# Mutating a minibinder against a Paenibacillus guanylyltransferase

The binder covers a patch built around an exposed β-strand of its target, a probable molybdenum cofactor guanylyltransferase from Paenibacillus. The strand offers backbone hydrogen bonds and hydrophobic side chains, while nearby helices and loops rim it with acidic residues.

Target sequence: MLQDLPSIHGLILAGGRSSRMGTDKALLAVVGKPLLMHIIMQMKSVGVKSVTVAVNDAAREEVYRNALTEHGGYESVQYVHDQFIDCGPIAGLHAGLSMMPEEGYVFVLACDMPMLSESLLDRMAAECALIETEEHVEVIRTPLQPFHALYHTSAVPKLLLQLERGEFRMMRMLDQLSHLLIQPTLAEEEAFRNLNTPEAYESFIGL

Starting binder sequence: MRFRLGGIELPEGRELISYRRDPDRIVYVFRSPDRRVVVVFPDDASDAEIREFVRIALDILARR

In silico complex, binder last:
């Protein structure tokens, strides 16, 4: 039985709008390395089977590859491009889930949420094993966030349908899925900090 | 099934199919004709926390 994180692929949504800080958030320096590299390292440290990065297009991919190469590189990281231009995080989620090598749950992070809760991820993975046959759900998440969550590749047809109909709001698309909602602990909520403002970024790097 | 949870009534066409209290968690399963929402809490979740997150689950099932 596959019940551990090594059987789960990772997906990072990096194709969003990050200009509130005047720069691409994926390239913000965190302990001397790009934020994207920090997030990739965290995913690898918890033992996901692979890491895929969803980006807007080939030009953005090249920027990220160059930045990662300058800091040691991550040659095993794969990239996918949005198939629906300017359609928000749903486009990246659709592209990433569509390209997975096997059916199953995929661990999804947004690139503006630099912290990963291993405890929360372990609890989510445990619920997959317990609910798998009778109560199939397309997403396992907290009520507080659509990210730091497990999305099942079976959600792809519903994602595509919503994109084709012009529904790009993440929470409205999620309403179309079957859910498992996990209440996070207070300690686990620390993973939900995001780097939306310069103040949030400065606070995070001062840790 | 007729069901009330802390003053929350199930919307028409929605039902609680199971409730389970395990040693380390509390589980509710709600269903509509086309979707399911499972809600999982730590074993020490307060009644207020349970009520709020169950309401979120029922709101999801009410939306199209």
């Amino acid at each position: 039985m596959l019940q551990d994180l090594p059987s789960i692929h990772g997906l990072i949504l990096a194709g969003g709008r990050s200009s509130r800080m005047g720069t691409d958030k994926a390239l913000l320096a965190v302990v001397g390395k790009p934020l994207l590299m920090h997030i990739i390292m965290q995913m690898k440290s918890v033992g996901v089977k692979s890491v895929t990065v969803a980006v807007n297009d080939a030009a953005r991919e090249e920027v990220y590859r160059n930045a990662l190469t300058e800091h040691g590189g991550y040659e095993s990281v794969q990239y996918v491009h949005d198939q629906f231009i300017d359609c928000g995080p749903i486009a990246g989620l659709h592209a990433g889930l569509s390209m997975m090598p096997e059916e199953g749950y995929v661990f999804v992070l947004a690139c503006d949420m630099p912290m990963l809760s291993e405890s929360l991820l372990d609890r989510m993975a445990a619920e997959c094993a317990l609910i798998e046959t009778e109560e199939h759900v397309e997403v396992i998440r907290t009520p507080l966030q659509p990210f730091h969550a497990l999305y099942h590749t079976s959600a792809v047809p519903k994602l595509l349908l919503q994109l084709e109909r012009g529904e790009f709001r993440m929470m409205r698309m999620l309403d179309q899925l079957s859910h498992l909602l996990i209440q996070p602990t207070l300690a686990e909520e620390e993973a939900f900090r995001n780097l939306n403002t310069p103040e949030a970024y400065e606070s995070f790097i001062g840790l | 099934m007729r069901f009330r949870l802390g003053g929350i009534e199930l919307p028409e066409g929605r039902e609680l199919i199971s409730y389970r209290r395990d040693p380390d968690r509390i589980v509710y399963v709600f269903r509509s004709p086309d979707r399911r929402v499972v809600v999982v809490f730590p074993d020490d979740a307060s009644d207020a926390e349970i009520r709020e997150f169950v309401r979120i689950a029922l709101d999801i099932l009410a939306r199209r």

The 64-residue binder lays its third strand along target residues His179 to Gln183, and its helix reaches target Pro143. Below, residues numbered above 100 belong to the target and all others to the binder. The structures and effects on binding are a prediction model's presumably reasonable guesses, and none has been measured. Each mutant is made from, and compared with, the best design so far, called the template.

## Leucine in place of Val38

Val38, in the third strand, pairs its backbone with target His179 and Leu181 and rests against Leu180. Taken alone, the leucine mutant is predicted to bind the target about as tightly as the template, which stays unchanged. Leucine keeps the pairing and reaches Glu135, but Val40 loses touch with Glu127 and Pro42 with Gln183, so gain and loss perhaps cancel.

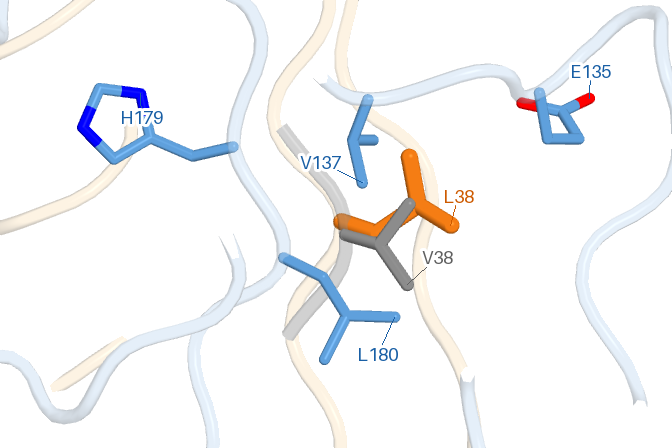
Leucine (orange) in place of Val38 (gray), with target Glu135, Val137, His179 and Leu180 in blue. The close-ups each come from a single predicted structure, whose polar contacts are dashed; the text goes by what most predictions agree on, which may be fewer bonds.

## Glutamate in place of Arg35

Arg35, early in the third strand, hydrogen-bonds to the backbone of target Asp175 and lies against Gln176 and Leu177. Against the target, the glutamate mutant is predicted to perform far worse than the template, and is dropped. No reliable pose emerges, but a carboxylate cannot donate that hydrogen bond and may be repelled by Asp175.

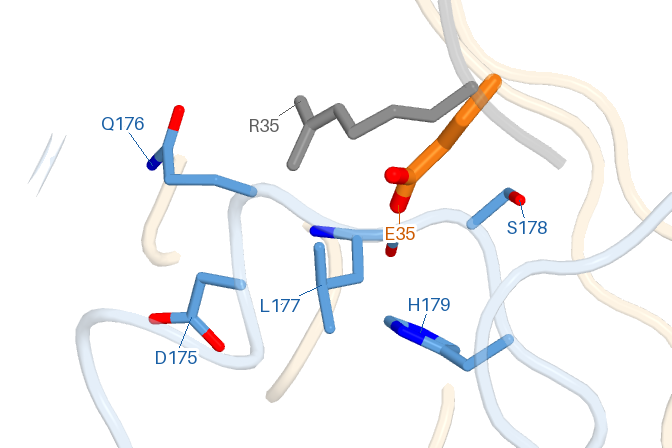
Glutamate in place of Arg35, with target residues Asp175 through His179.

## Asparagine in place of Arg36

Next along the strand, Arg36 forms a salt bridge with target Glu135, while its backbone bonds to Ser178 and His179. What asparagine does, basically, is leave predicted binding as it was, so the template stands. Those backbone bonds survive, and binder Arg31 takes over the salt bridge as Val29 also meets Glu135. This may offset the missing arginine and the contacts that Val40 and Pro42 lose with Gln183.

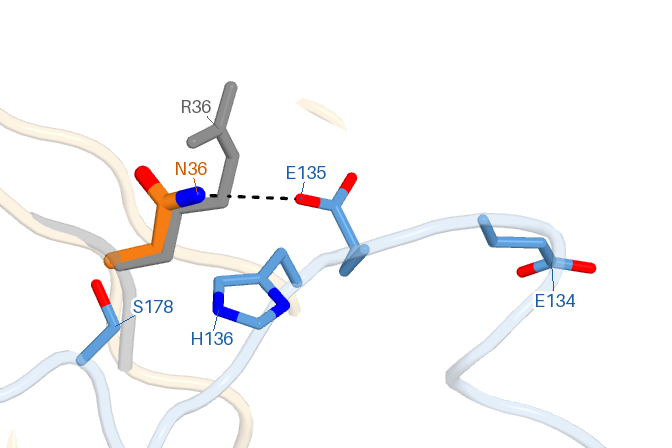
Asparagine in place of Arg36, with target Glu134, Glu135, His136 and Ser178.

## Leucine in place of Arg36, methionine in place of Val40

Arg36 bridges to target Glu135. Farther down the strand, Val40 touches Glu127 and Leu180 and pairs with the backbone of Leu181 and Gln183. This double mutant is predicted to bind less tightly than the template, and is not kept. Its placement is uncertain. Methionine might crowd the paired strands, or leucine might suit the acidic loop poorly, but the effects cannot be separated.

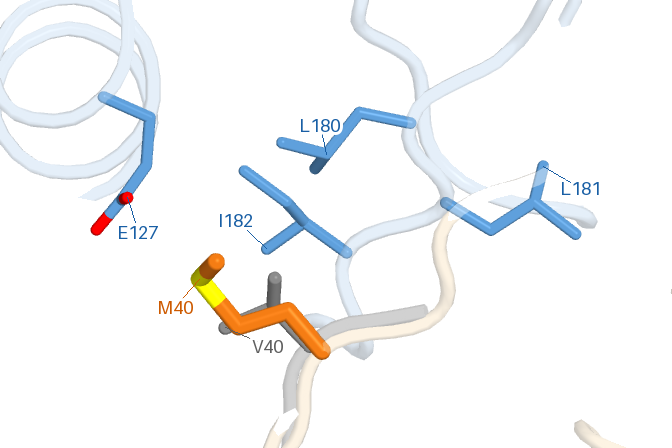
Methionine in place of Val40, with target Glu127, Leu180, Leu181 and Ile182.

## Histidine in place of Arg35

Arg35 lies along target Gln176 and Leu177 and reaches the backbone of Asp175. The histidine mutant performs worse than the template in the prediction, so arginine stays. There is no dependable pose to inspect, though a short, rigid, polar ring may follow this surface less well than a flexible chain.

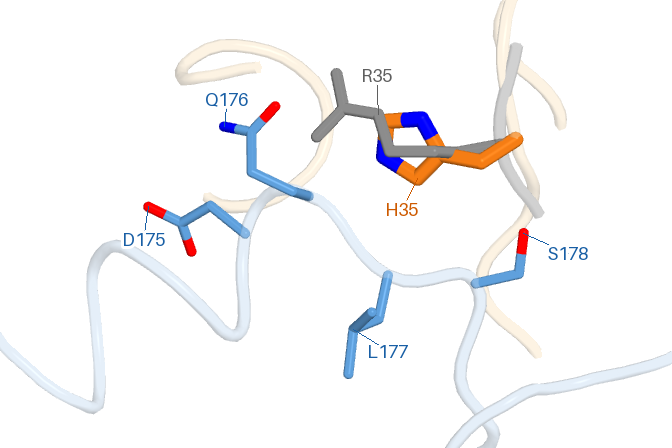
Histidine in place of Arg35, with target Asp175, Gln176, Leu177 and Ser178.

## Methionine in place of Phe53

Phe53 projects from the binder's helix onto target Pro143 and Gln183. What methionine does is boost predicted binding, and this mutant becomes the template. Met53 keeps those partners and adds Leu181 and Ile182, while Val29 comes against Glu135. A flexible hydrophobic chain probably settles along the target strand more closely than a flat ring can.

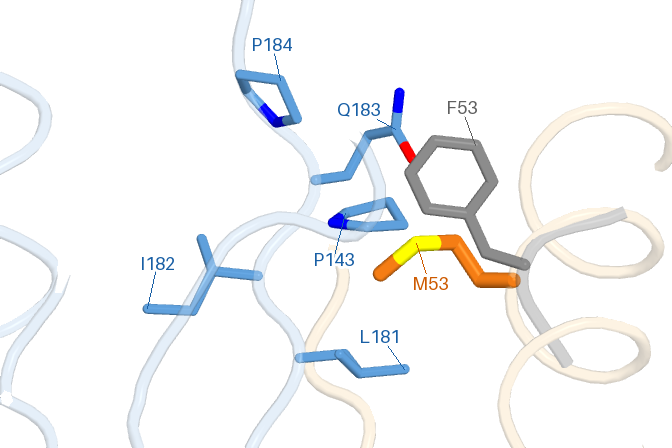
Methionine in place of Phe53, with target Pro143 and Leu181 through Pro184.

## Lysine in place of Arg36

In this template, Arg36 still has its salt bridge to target Glu135 and its backbone bonds to Ser178 and His179. Taken alone, the lysine mutant is expected to bind about as tightly as the template, and it is not carried forward. Lysine preserves these interactions, nestles against Glu135 and Val137, and hydrogen-bonds to the Glu135 backbone. Extra contact with this loop seems to be worth little.

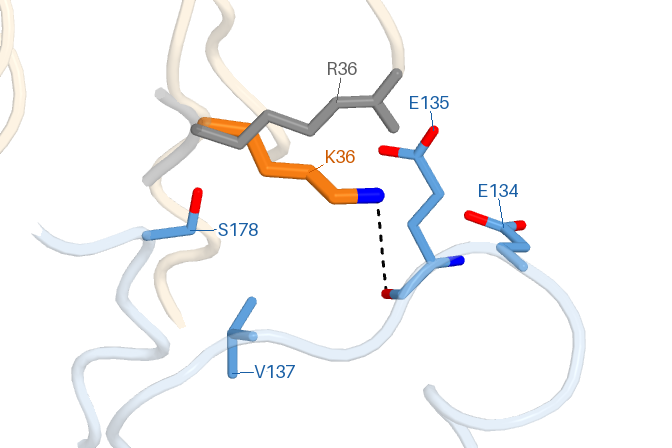
Lysine in place of Arg36, with target Glu134, Glu135, Val137 and Ser178.

## Proline in place of Val37, leucine in place of Val38

In the middle of the third strand, Val37 leans on target His179 and Leu181, and Val38 pairs with their backbone. Against the target, the double mutant is computed to perform far worse than the template, and is discarded. The model cannot place it with confidence. Leucine alone was tolerated earlier, so suspicion falls on proline, which lacks an amide hydrogen and tends to distort strands.

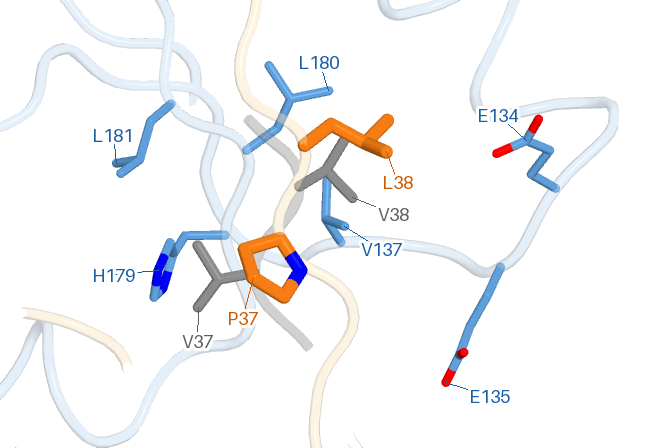
Proline in place of Val37 and leucine in place of Val38, with target Glu134, Glu135, Val137 and His179 through Leu181.

## Glutamate in place of Arg20, valine in place of Ile60

Arg20, in the first strand, has no lasting contact with the target, whereas Ile60 in the helix touches His179. What the pair does, basically, is sharply reduce predicted binding, and neither mutation is kept. No trustworthy pose results. Valine may fall short of His179, or the charge reversal may disturb the binder's fold or its approach to an acidic surface.

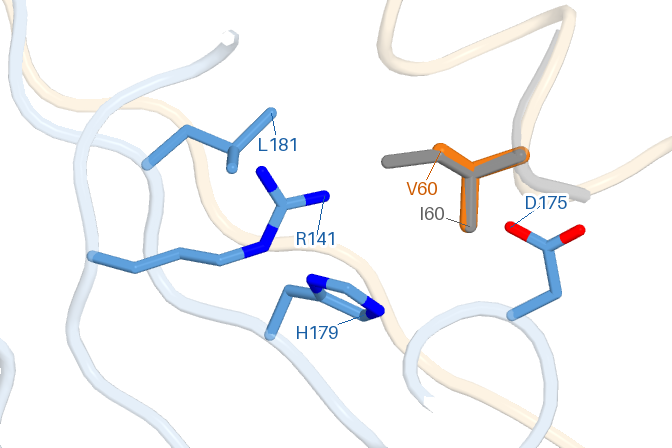
Valine in place of Ile60, with target Arg141, Asp175, His179 and Leu181.

## Isoleucine in place of Arg14

Arg14 sits in a binder loop and has no regular partner on the target. Taken alone, the isoleucine mutant is predicted to bind more tightly than the template, and it takes over that role. Ile14 has no regular partner either, while Val29 loses its contact with Glu135 and Arg36 its salt bridge. The contacts do not explain the gain.

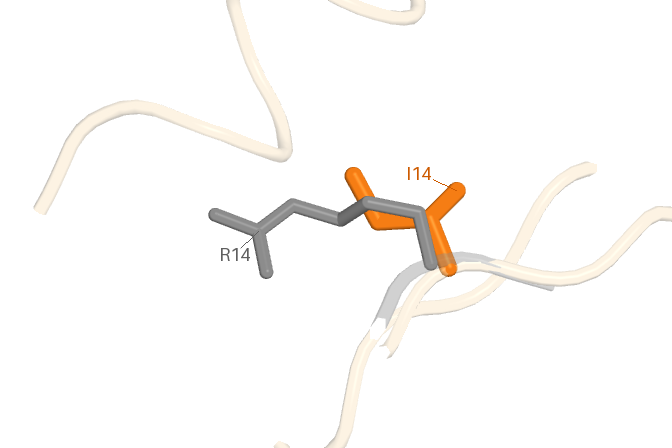
Isoleucine in place of Arg14, with no target residue near enough to be drawn.

## Asparagine in place of Arg25, serine in place of Arg36

Arg25, in the second strand, forms a salt bridge with target Glu127. Arg36 rests on Glu135 and bonds through its backbone to Ser178 and His179. The double mutant is predicted to perform far worse than the template, which keeps both arginines. Its binding mode is unresolved. Since position 36 accepted asparagine and lysine, losing the Glu127 bridge is a plausible cause, although serine may contribute.

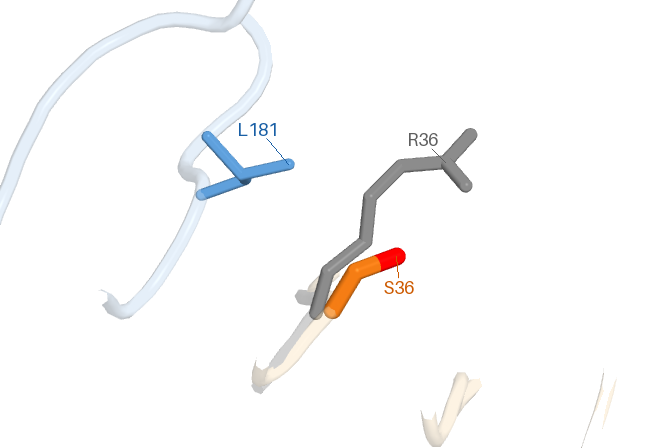
Serine in place of Arg36, with the old binder laid onto the new pose and target Leu181 drawn.

## Tyrosine in place of Val37

Val37 sets its small, branched side chain against target His179 and Leu181. What tyrosine does is greatly reduce modelled binding, so valine stays. Tyr37 touches the same residues and even hydrogen-bonds to His179, and Arg36 regains its salt bridge. However, Ile60 shifts from His179 to Asp175, suggesting that the large ring disturbs the seating of the helix.

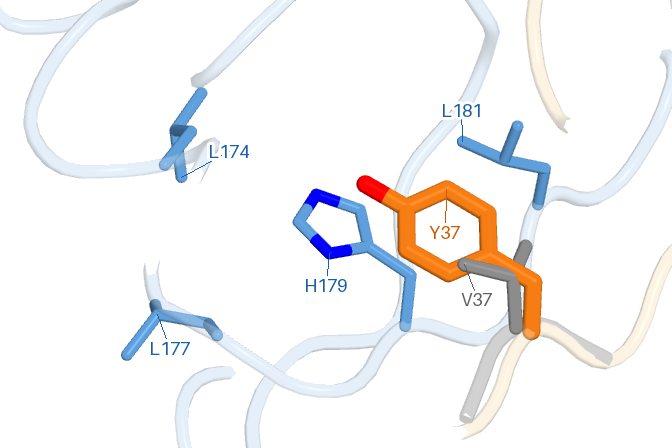
Tyrosine in place of Val37, with target Leu174, Leu177, His179 and Leu181.

## Proline in place of Asp43

Asp43 lies in the loop after the third strand and makes no sustained contact with the target. The proline mutant is computed to bind about as tightly as the template, which is retained. Pro43 also stays off the target, and a loop beyond the paired segment can presumably accommodate its constrained backbone.

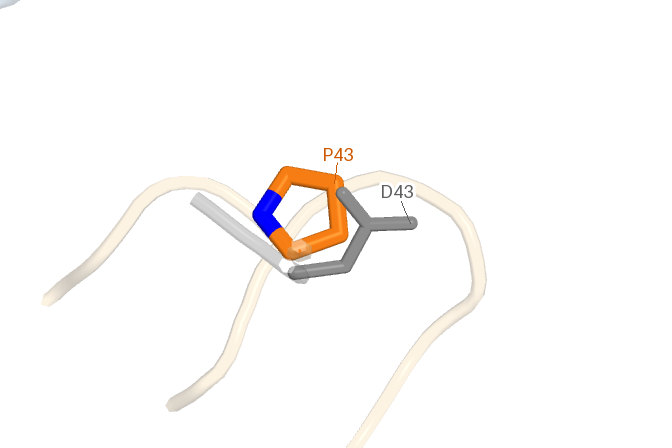
Proline in place of Asp43, with no target residue close enough to show.

## Leucine in place of Arg35

Arg35 still contacts target Gln176 and Leu177 and hydrogen-bonds to the Asp175 backbone. Against the target, the leucine mutant is expected to perform on par with the template, and is not adopted. Leucine gives up the hydrogen bond but keeps the packing, and Arg36 recovers its bridge to Glu135. Set beside glutamate and histidine on the earlier template, this suggests that aliphatic packing matters more here than positive charge.

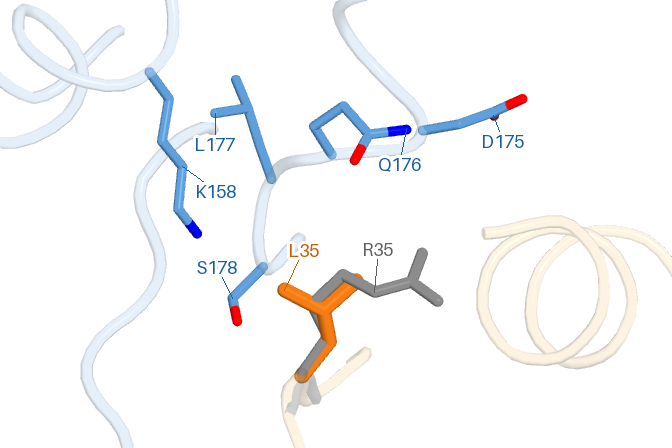
Leucine in place of Arg35, with target Lys158 and Asp175 through Ser178.

## Methionine in place of Ala57

Ala57, in the helix, only grazes target Leu181. What methionine does, basically, is cut predicted binding severely, and alanine remains. Met57 also just brushes Leu181, so the target contacts offer no explanation. There may simply be too little room between the binder's helix and sheet for a long side chain.

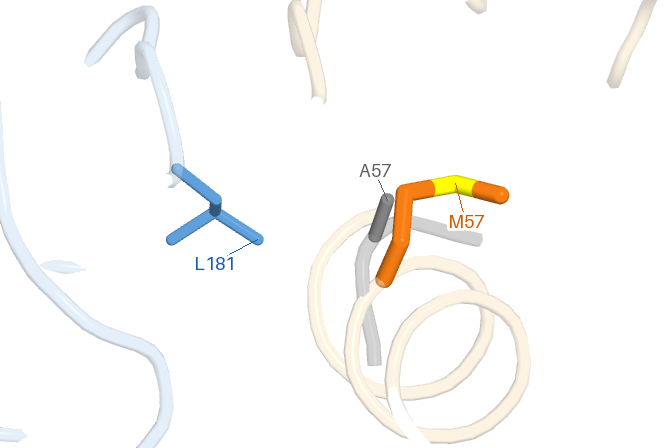
Methionine in place of Ala57, with target Leu181.

## Arginine in place of Val29, leucine in place of Phe41

In this template, Val29 in the second strand has no persistent target contact, and Phe41 in the third only skims Gln183. The double mutant is predicted to bind more tightly than the template, and it is carried forward. Leu41 sits against Gln183, Arg29 just reaches Glu135, and Ile60 gains contact with Leu181. Closer packing and added positive charge near an acidic loop could each help, but neither mutation is tested alone.

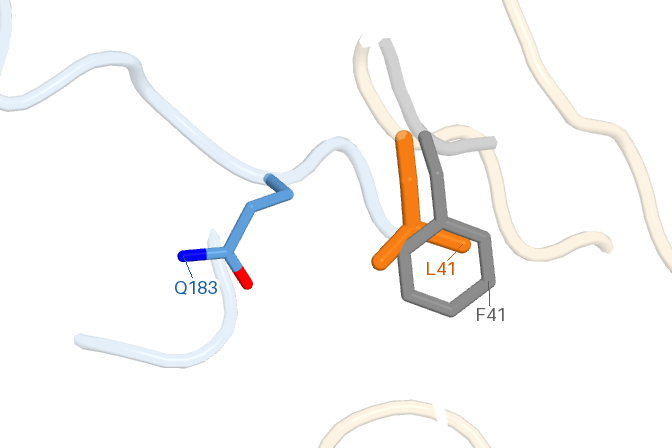
Leucine in place of Phe41, with target Gln183.

## The design with Ile14, Arg29, Leu41 and Met53

The best design of the series has isoleucine in place of Arg14, arginine in place of Val29, leucine in place of Phe41 and methionine in place of Phe53. It is predicted to bind far better than the start, with a confidently modelled interface.

Final binder sequence: MRFRLGGIELPEGIELISYRRDPDRIVYRFRSPDRRVVVVLPDDASDAEIREMVRIALDILARR

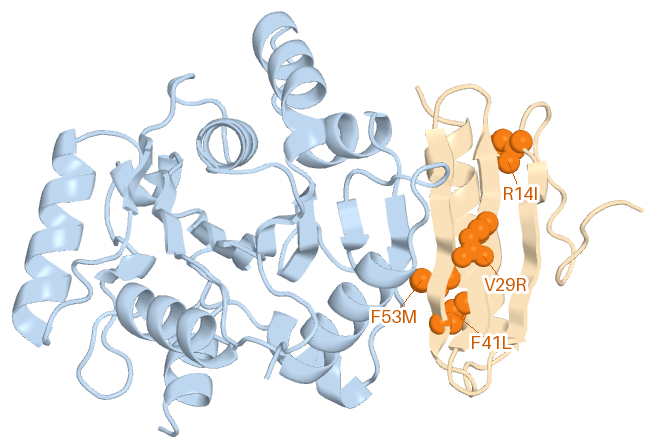
The whole final complex, with the target pale blue, the binder pale orange and the side chains that differ from the start as orange spheres.

## What this target wants from a binder

The predictions favor a regular strand that pairs with target His179, Leu181 and Gln183 through binder positions 36, 38 and 40. They favor compact hydrophobic side chains along it: valine at 37 and 40, valine or leucine at 38, and leucine at 41, at least alongside Arg29. Position 35 appears to need aliphatic length against Gln176 and Leu177, from arginine or leucine, while position 36 accepts arginine, lysine or asparagine.

On the helix, the predictions favor flexible methionine at 53 and small alanine at 57, with Ile56 covering target Pro143 and Ile60 covering His179 and Leu181. At the rim, the best design keeps salt bridges from Arg25 to Glu127 and from Arg63 to Asp175. Away from the interface, isoleucine is preferred to arginine at 14, for reasons that remain unclear.

The predictions argue against glutamate or histidine at 35, a bulky ring at 37 and a long side chain at 57. Proline within the pairing strand, methionine at 40, a shorter residue at 60 and loss of the arginines at 20 or 25 also look risky, though that evidence comes only from double mutants.